Biochemist: How does our starting minibinder sit on its target, a probable bacterial inosine/xanthosine triphosphatase?

The binder: SRVEELKKQIIDVLYEIKKAGTPKFDVDNYMELFTGFARGVDDEEQLEEALKQLKDPLEAQKAKN

The target: MKIAVGSKNPVKIEAARAAFQKVWPDKKFKIHGLAVESGVSKQPMSDKEAILGARNRAKLAVRALKADFGVGLEGGTQKINKDYFECGWIVILDKNNNESIGSTIKMLIPLKMVAMMKKGMELGEINDAVFKRKNSKQIEGHFGLMTKNALTRTKAYQDGVIAALVKFIHPDLF

This is the structural model for those sequences.
Amino acid sequence: MKIAVGSKNPVKIEAARAAFQKVWPDKKFKIHGLAVESGVSKQPMSDKEAILGARNRAKLAVRALKADFGVGLEGGTQKINKDYFECGWIVILDKNNNESIGSTIKMLIPLKMVAMMKKGMELGEINDAVFKRKNSKQIEGHFGLMTKNALTRTKAYQDGVIAALVKFIHPDLF
Amino acid sequence: SRVEELKKQIIDVLYEIKKAGTPKFDVDNYMELFTGFARGVDDEEQLEEALKQLKDPLEAQKAKN
Repeated sequence: MKIAVGSKNPVKIEAARAAFQKVWPDKKFKIHGLAVESGVSKQPMSDKEAILGARNRAKLAVRALKADFGVGLEGGTQKINKDYFECGWIVILDKNNNESIGSTIKMLIPLKMVAMMKKGMELGEINDAVFKRKNSKQIEGHFGLMTKNALTRTKAYQDGVIAALVKFIHPDLF
Repeated sequence: SRVEELKKQIIDVLYEIKKAGTPKFDVDNYMELFTGFARGVDDEEQLEEALKQLKDPLEAQKAKN
């Protein structure tokens, strides 16, 4: 069974692989990541925009590889009242265009970091500056840095992919 | 095969990163991510990219020692 991931980011590829394997431990999966365009901004500032980006990535990936599943993962920021949250959104498409959606947990973003995002910085760049890291968006991300790895980015996205699989786990309920 | 050689190199570099005194925060992230990657990803290009991502922090840590 072939799974196309709409990213070359190793966290996103591994999160998808581990999630599918955990849900269906007796199936063999071939996971392949590829670079695709999201069609949205580099720093989505709403859940709606992040979901659209994830959907675009899943659609492009499943079609490009003629896979059994396409997985799109897109991080984004959502305001709820006065607070801002980081959340990863996952869209999964099969080859018949059936779609299922889920997300990681939401994590609070400090308001001074939000001010930097409003000036055009991506959260990854801000985390690099604040935590004195290089390219943290590739591995540890906001989730790992803010929690001292009590919640790693890989685990958070793995949970998000599992959540996004529910329509394929229980197709008769949807 | 080239794929199996790359997987072995990824595992070897992970051990070197740990032995070099890399902070536990980074070691735990690398181990979680790349051990699973080496077990389940068979694409040569993706494995080469993963190995490159591990060698850079290893060399940076050795330079600090």

Structural biologist: Its second helix lays Leu33 and Phe37 against a patch formed by target Pro10, Val11, Ile13, Glu14 and Ile139. The following loop and third helix reach target His32 and Gly33. All structures and binding effects here are computed and would need experimental confirmation.

Biochemist: The first round mutates the binder with p.Arg39Lys and p.Gln46Asn. Arg39 has no steady contact; Gln46 hydrogen-bonds to target Gly33's backbone. Favourable or unfavourable?

Structural biologist: Favourable, by prediction, so this becomes the working design. Asn46 keeps the bond and packs against target Ile13 and Gly33. The shorter amide may fit more snugly, though neither mutation is tested alone.

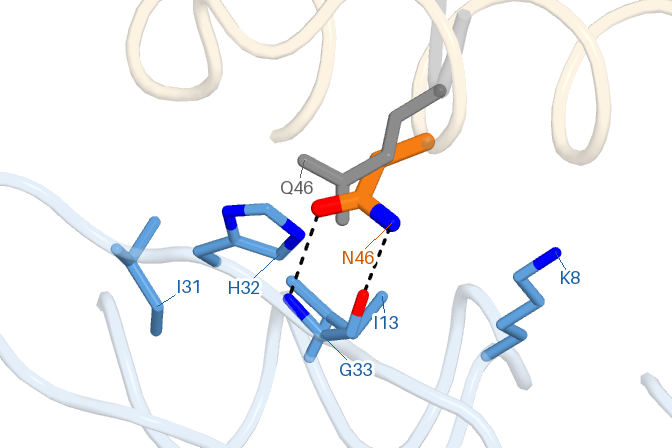
Binder p.Gln46Asn, old side chain gray and new orange, with target Ile13 and Gly33 in blue. Only one of the repeated predictions is pictured each time, with dashes for its possible hydrogen bonds; only those that persist from model to model count as bonds in the text.

Biochemist: Next come p.Asp43His and p.Asp56Asn. These aspartates hydrogen-bond to target His32 and Asn135, respectively. Which way does binding move?

Structural biologist: Sharply downward in the prediction, with no reliable placement. Losing those bonds may contribute. The working design stands, as it does whenever a round brings no gain.

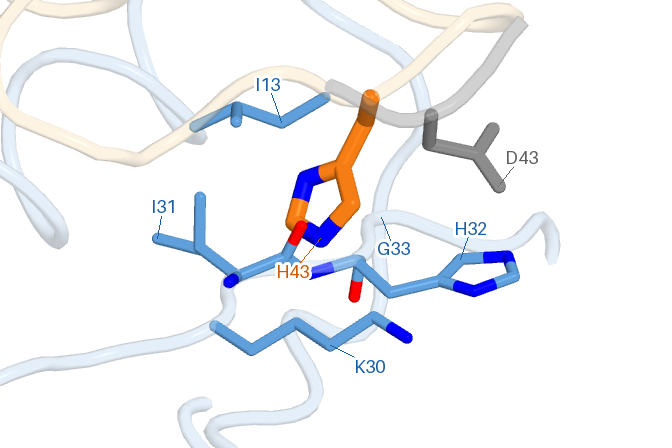
p.Asp43His, overlaid on the earlier pose, near target His32.

Biochemist: Is binding better or worse with p.Tyr30Asn and p.Glu45Asn? Tyr30 lies against target Ile139 and hydrogen-bonds to Glu140; binder Glu45 grazes target Lys8.

Structural biologist: Predicted to be worse. Asn30 only brushes target Ile139, and Asn45 has no steady partner. Asparagine probably cannot replace the ring's reach and surface.

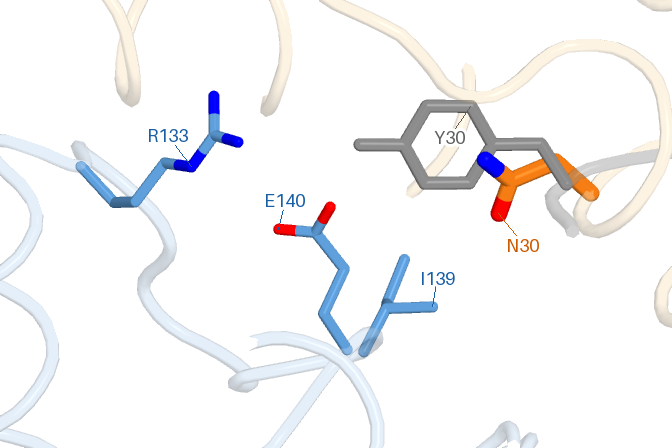
p.Tyr30Asn near target Ile139 and Glu140.

Biochemist: Should I worry about p.Tyr30Arg, p.Gly40Pro and p.Asp43Leu? Tyr30 contacts target Ile139 and Glu140, Gly40 skims target Arg17, and Asp43 bonds to target His32.

Structural biologist: Yes, predicted binding is far worse, and the pose is uncertain. Proline could distort the helix end, while the other mutations replace hydrogen-bonding residues.

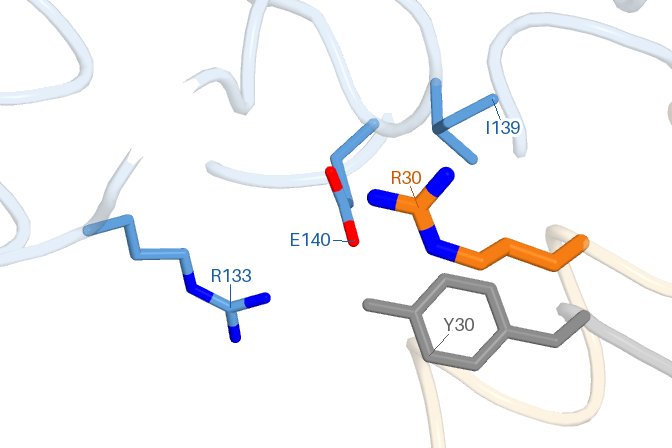
p.Tyr30Arg, overlaid on the earlier pose, near target Ile139 and Glu140.

Biochemist: Are p.Gly36Glu and p.Glu45Tyr favourable? Gly36 lightly touches target Glu14 and Arg17, as Glu45 does target Lys8.

Structural biologist: Strongly unfavourable as modelled, without a dependable complex. I suspect position 36 lies too close to the target to fit a side chain.

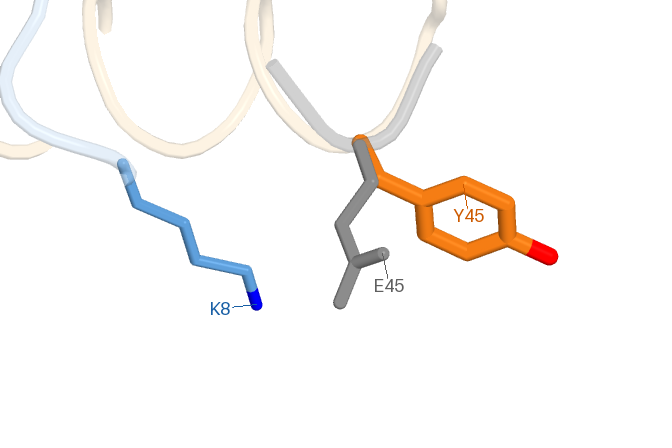
p.Glu45Tyr, overlaid on the earlier pose, near target Lys8.

Biochemist: Where do p.Arg2Lys, p.Phe25Gln and p.Pro57Ile move binding? Only Phe25 has steady contacts, packing against target Lys148 and bonding through its backbone to target Asn149.

Structural biologist: Upward, by prediction, and all three join the working design. Gln25 still meets target Lys148 but loses the bond, and Ile57 grazes target Ile139. These contacts don't explain the gain; removing proline may steady the third helix.

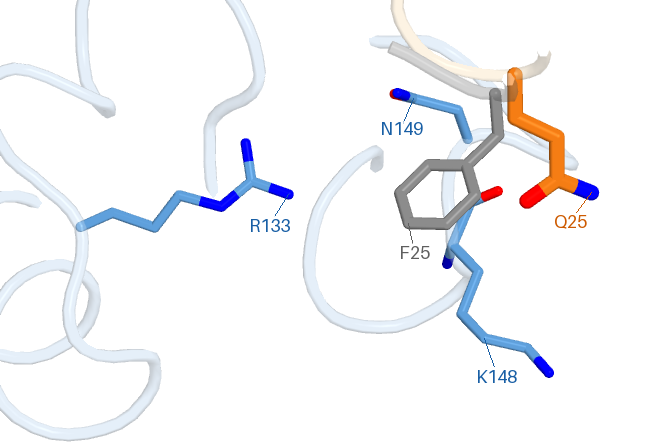
p.Phe25Gln near target Lys148 and Asn149.

Biochemist: Better or worse with p.Gln25Arg and p.Gly40Arg? Gln25 rests on target Lys148; Gly40 skims target Arg17 and Ile31.

Structural biologist: Far worse, the model says. Arg25 gains a hydrogen bond to target Lys148's backbone, but Arg40 presses against target Arg17, and Phe37 loses its backbone bond to target Glu14. Crowding and charge repulsion are plausible causes.

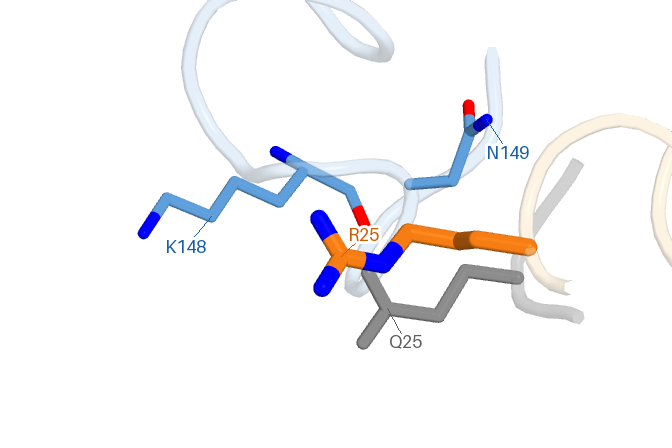
p.Gln25Arg near target Lys148 and Asn149.

Biochemist: Should p.Ala38Met and p.Ala50Gly concern me? Ala38 has no steady contact, and Ala50 sits against target Pro10.

Structural biologist: No, binding is predicted to improve, and both enter the working design. Met38 finds no partner, Gly50 only brushes target Pro10, and binder Gly40 gains a backbone-to-backbone hydrogen bond with target Ile31. Removing a methyl might let the binder settle closer, though Met38 could also contribute.

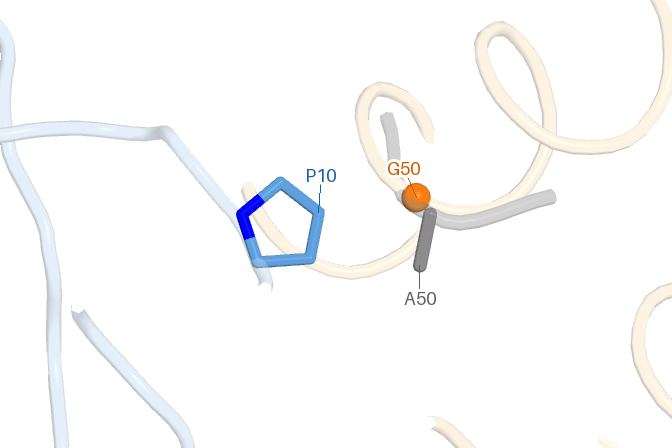
p.Ala50Gly near target Pro10.

Biochemist: This round brings p.Met31Phe, p.Thr35Asn and p.Lys39Arg. Only Lys39 reaches the target, grazing its Arg17. Favourable or unfavourable?

Structural biologist: Neither; the prediction looks neutral, so none is kept. Arg39 nears like-charged target Arg17, and binder Asp26 loses its salt bridge to target Arg133, at little apparent cost. Phe31 and Asn35 remain off the interface, which may explain their tolerance.

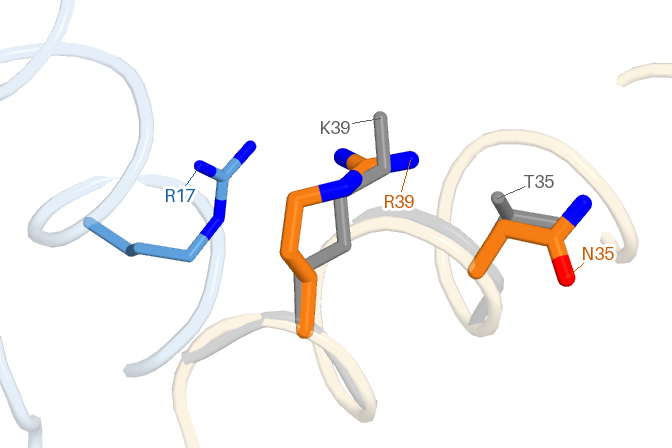
p.Lys39Arg and p.Thr35Asn with target Arg17.

Biochemist: Which direction for p.Leu33Phe, p.Phe37Leu and p.Glu49Asp? Leu33 nestles among target Val11, Glu14 and Ile139, Phe37 covers target Pro10 and Ile13, and Glu49 meets target Lys8.

Structural biologist: Steeply downward as computed, with no trustworthy pose. The patch probably needs particular shapes as well as hydrophobicity.

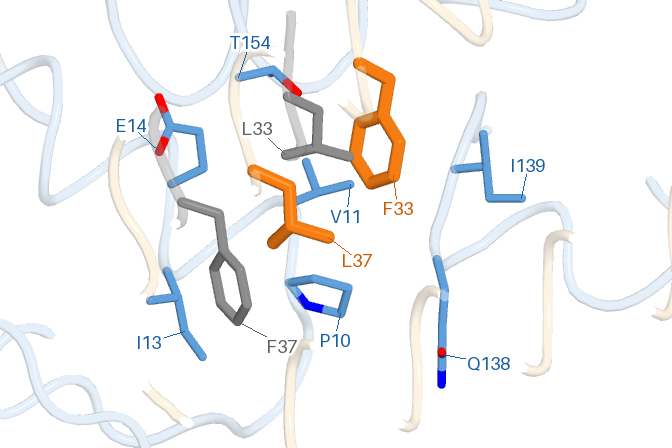
p.Leu33Phe and p.Phe37Leu, overlaid on the earlier pose, near target Pro10, Val11 and Ile13.

Biochemist: Do p.Phe34Met and p.Asn46Glu make things better or worse? Phe34 touches target Pro10; Asn46 contacts target Ile13 and Gly33.

Structural biologist: Much worse, by prediction. Met34 loses contact, while Glu46 keeps the bond to target Gly33 but trades target Ile13 for His32. Reduced hydrophobic packing may be responsible.

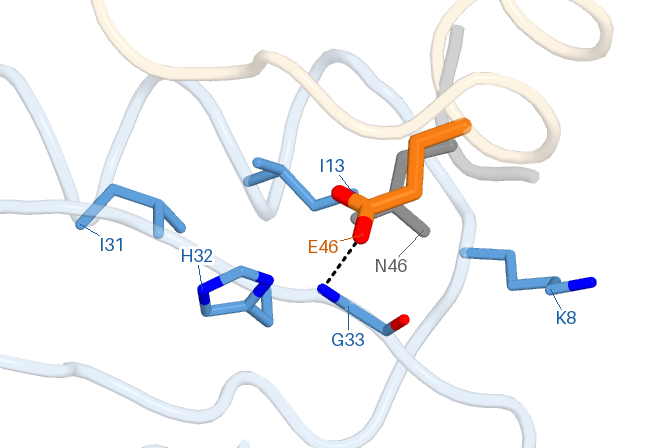
p.Asn46Glu near target Ile13, His32 and Gly33.

Biochemist: Should I worry about p.Asp26Tyr and p.Leu33His? Asp26 bonds to target Arg133 and Asn149; Leu33 contacts target Val11, Glu14 and Ile139.

Structural biologist: Yes, a large loss is predicted. Tyr26 rests on target Asn149 without the salt bridge. His33 hydrogen-bonds to target Thr154 but leaves Ile139. That new bond apparently cannot repay the losses.

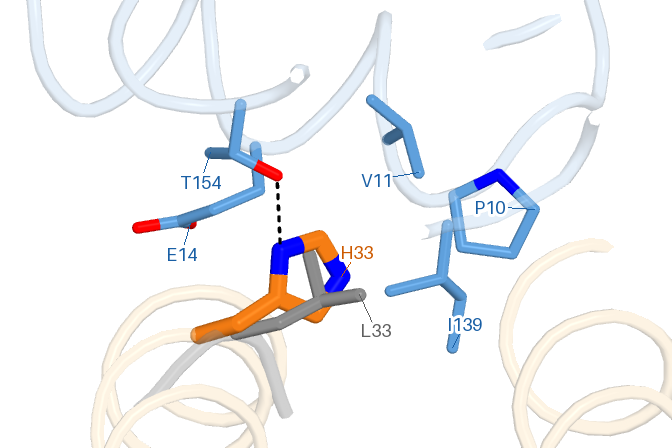
p.Leu33His near target Val11, Ile139 and Thr154.

Biochemist: Are p.Leu33Tyr, p.Lys39Glu and p.Val41Phe favourable? Leu33 occupies that same patch, Lys39 skims target Arg17, and Val41 brushes target Ile13 and Ile31.

Structural biologist: Highly unfavourable in the model, with no convincing placement. Ring-bearing residues may fit position 33 poorly, though each comes with other mutations.

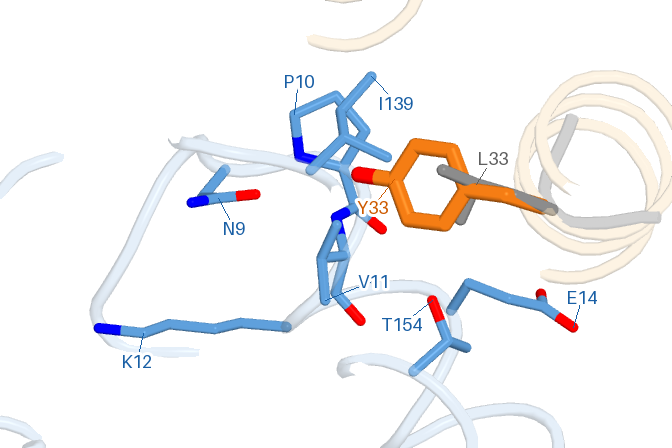
p.Leu33Tyr, overlaid on the earlier pose, near target Val11, Glu14 and Ile139.

Biochemist: Where do p.Gly36Pro and p.Ala60Glu take binding? Gly36's backbone hydrogen-bonds to target Arg17; Ala60 grazes target Lys134.

Structural biologist: Far downward, by prediction, leaving the pose unresolved. Proline probably adds unwelcome bulk and disrupts the helix.

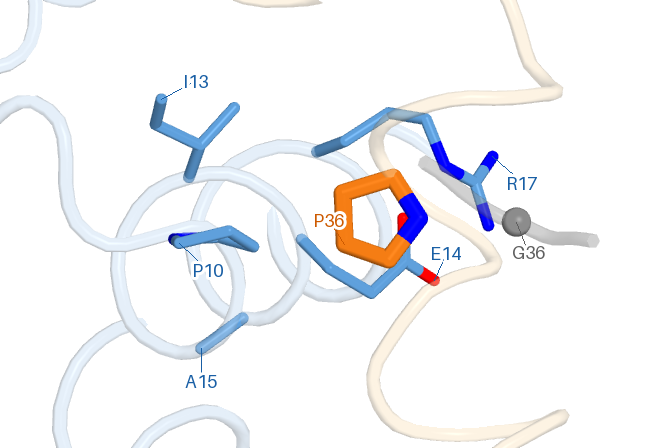
p.Gly36Pro, overlaid on the earlier pose, near target Glu14 and Arg17.

Biochemist: Better or worse with p.Thr22Val, p.Gly36Lys and p.Ala63Lys? Only Gly36 has a steady partner, target Arg17.

Structural biologist: Far worse as computed, with no reliable complex. Variants carrying either charge at position 36 fare badly, which suggests a lack of room.

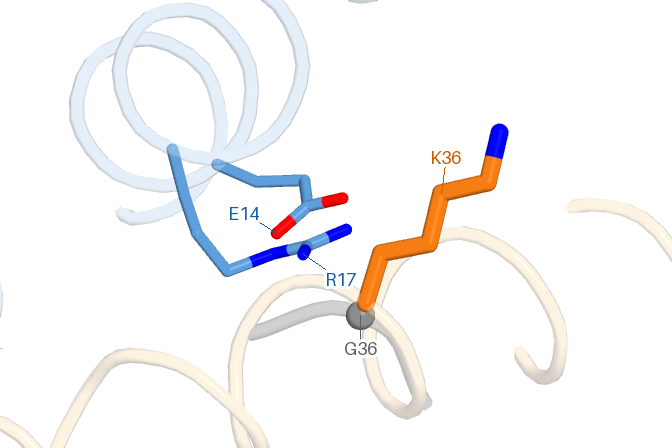
p.Gly36Lys, overlaid on the earlier pose, near target Glu14 and Arg17.

Biochemist: Are p.Asn29Ser, p.Asn46Ser and p.Ala60Phe cause for concern? Asn29 meets target Thr152, Asn46 holds target Ile13 and Gly33, and Ala60 skims target Lys134.

Structural biologist: Yes, expected binding drops greatly. Both serines make only glancing contacts, and the bond to target Gly33 disappears, although Phe60 reaches target Lys132 and Arg133. Serine is probably too short.

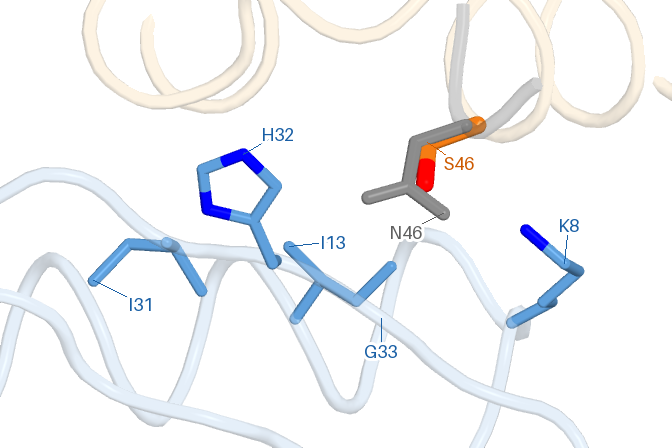
p.Asn46Ser near target Ile13 and Gly33.

Biochemist: Take p.Val41Ala and p.Asp42Asn. Val41 brushes target Ile13 and Ile31; Asp42 forms a salt bridge with target Lys30. Favourable or unfavourable?

Structural biologist: Very unfavourable, by prediction. Ala41 grazes target Arg17, Asn42 has no steady partner, and binder Gly40 loses its bond to target Ile31. The original loop may anchor this edge of the interface.

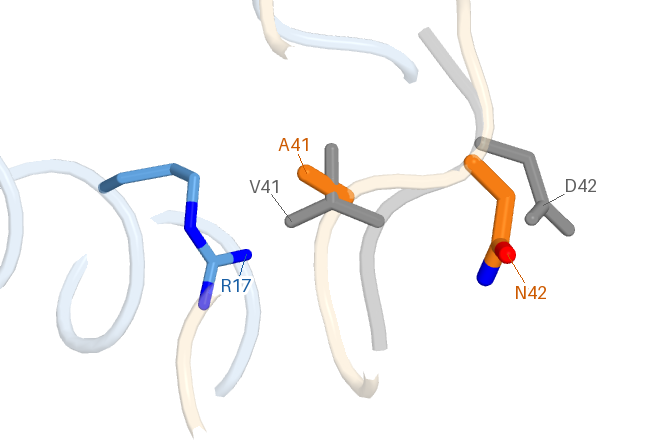
p.Val41Ala and p.Asp42Asn with target Arg17, the old binder overlaid on the new pose.

Biochemist: Which way with p.Glu32Ile, p.Gly50Glu and p.Gln53Met? Glu32 forms a salt bridge with target Lys155. Gly50 skims target Pro10, and Gln53 packs against it.

Structural biologist: Sharply downward in the model, with no credible placement. Losing the charge pair and crowding target Pro10 could both matter.

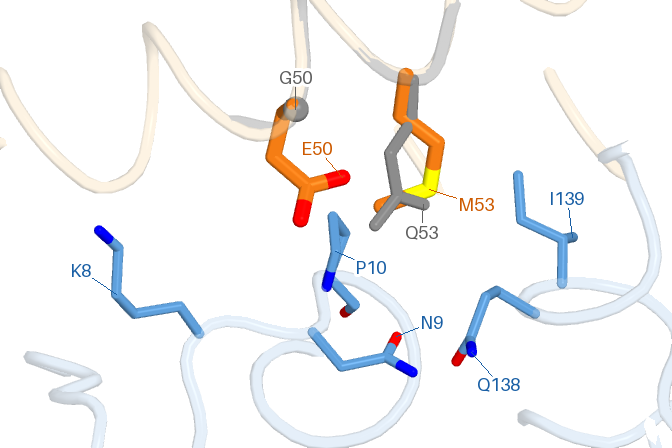
p.Gln53Met and p.Gly50Glu, overlaid on the earlier pose, near target Pro10.

Biochemist: Which design is best overall?

Structural biologist: The working design carrying p.Arg2Lys, p.Phe25Gln, p.Ala38Met, p.Arg39Lys, p.Gln46Asn, p.Ala50Gly and p.Pro57Ile. It is predicted to bind far better than the start, with a confidently modelled interface.

Its sequence: SKVEELKKQIIDVLYEIKKAGTPKQDVDNYMELFTGFMKGVDDEENLEEGLKQLKDILEAQKAKN

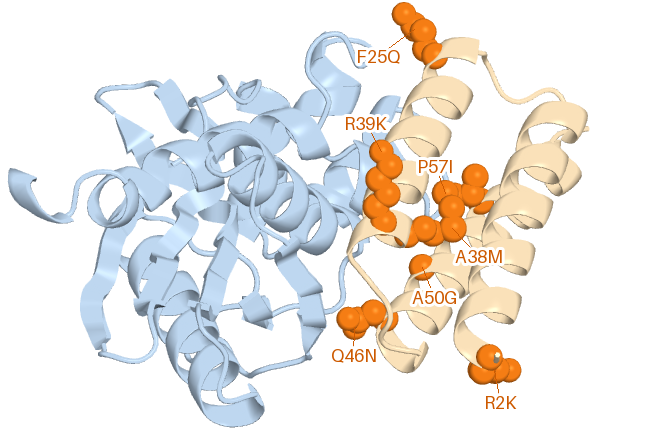
The final complex, target pale blue and binder pale orange, with side chains that differ from the start as orange spheres.

Biochemist: What does this target want from a binder?

Structural biologist: The predictions favour a hydrophobic centre of binder Tyr30, Leu33, Phe34 and Phe37 over target Pro10, Val11, Ile13 and Ile139. They favour glycine at binder positions 36, 40 and 50, where the partners approach closely, and Asn46 bonding to target Gly33. Around the rim, they prefer acidic Asp26, Glu32, Asp42 and Asp43 facing target Arg133, Lys155, Lys30 and His32, respectively.

Because the mutations come in groups, each preference is an inference. Still, the predictions argue against adding bulk at those glycines, putting rings at position 33, replacing the central aromatics or stripping the loop's acidic side chains.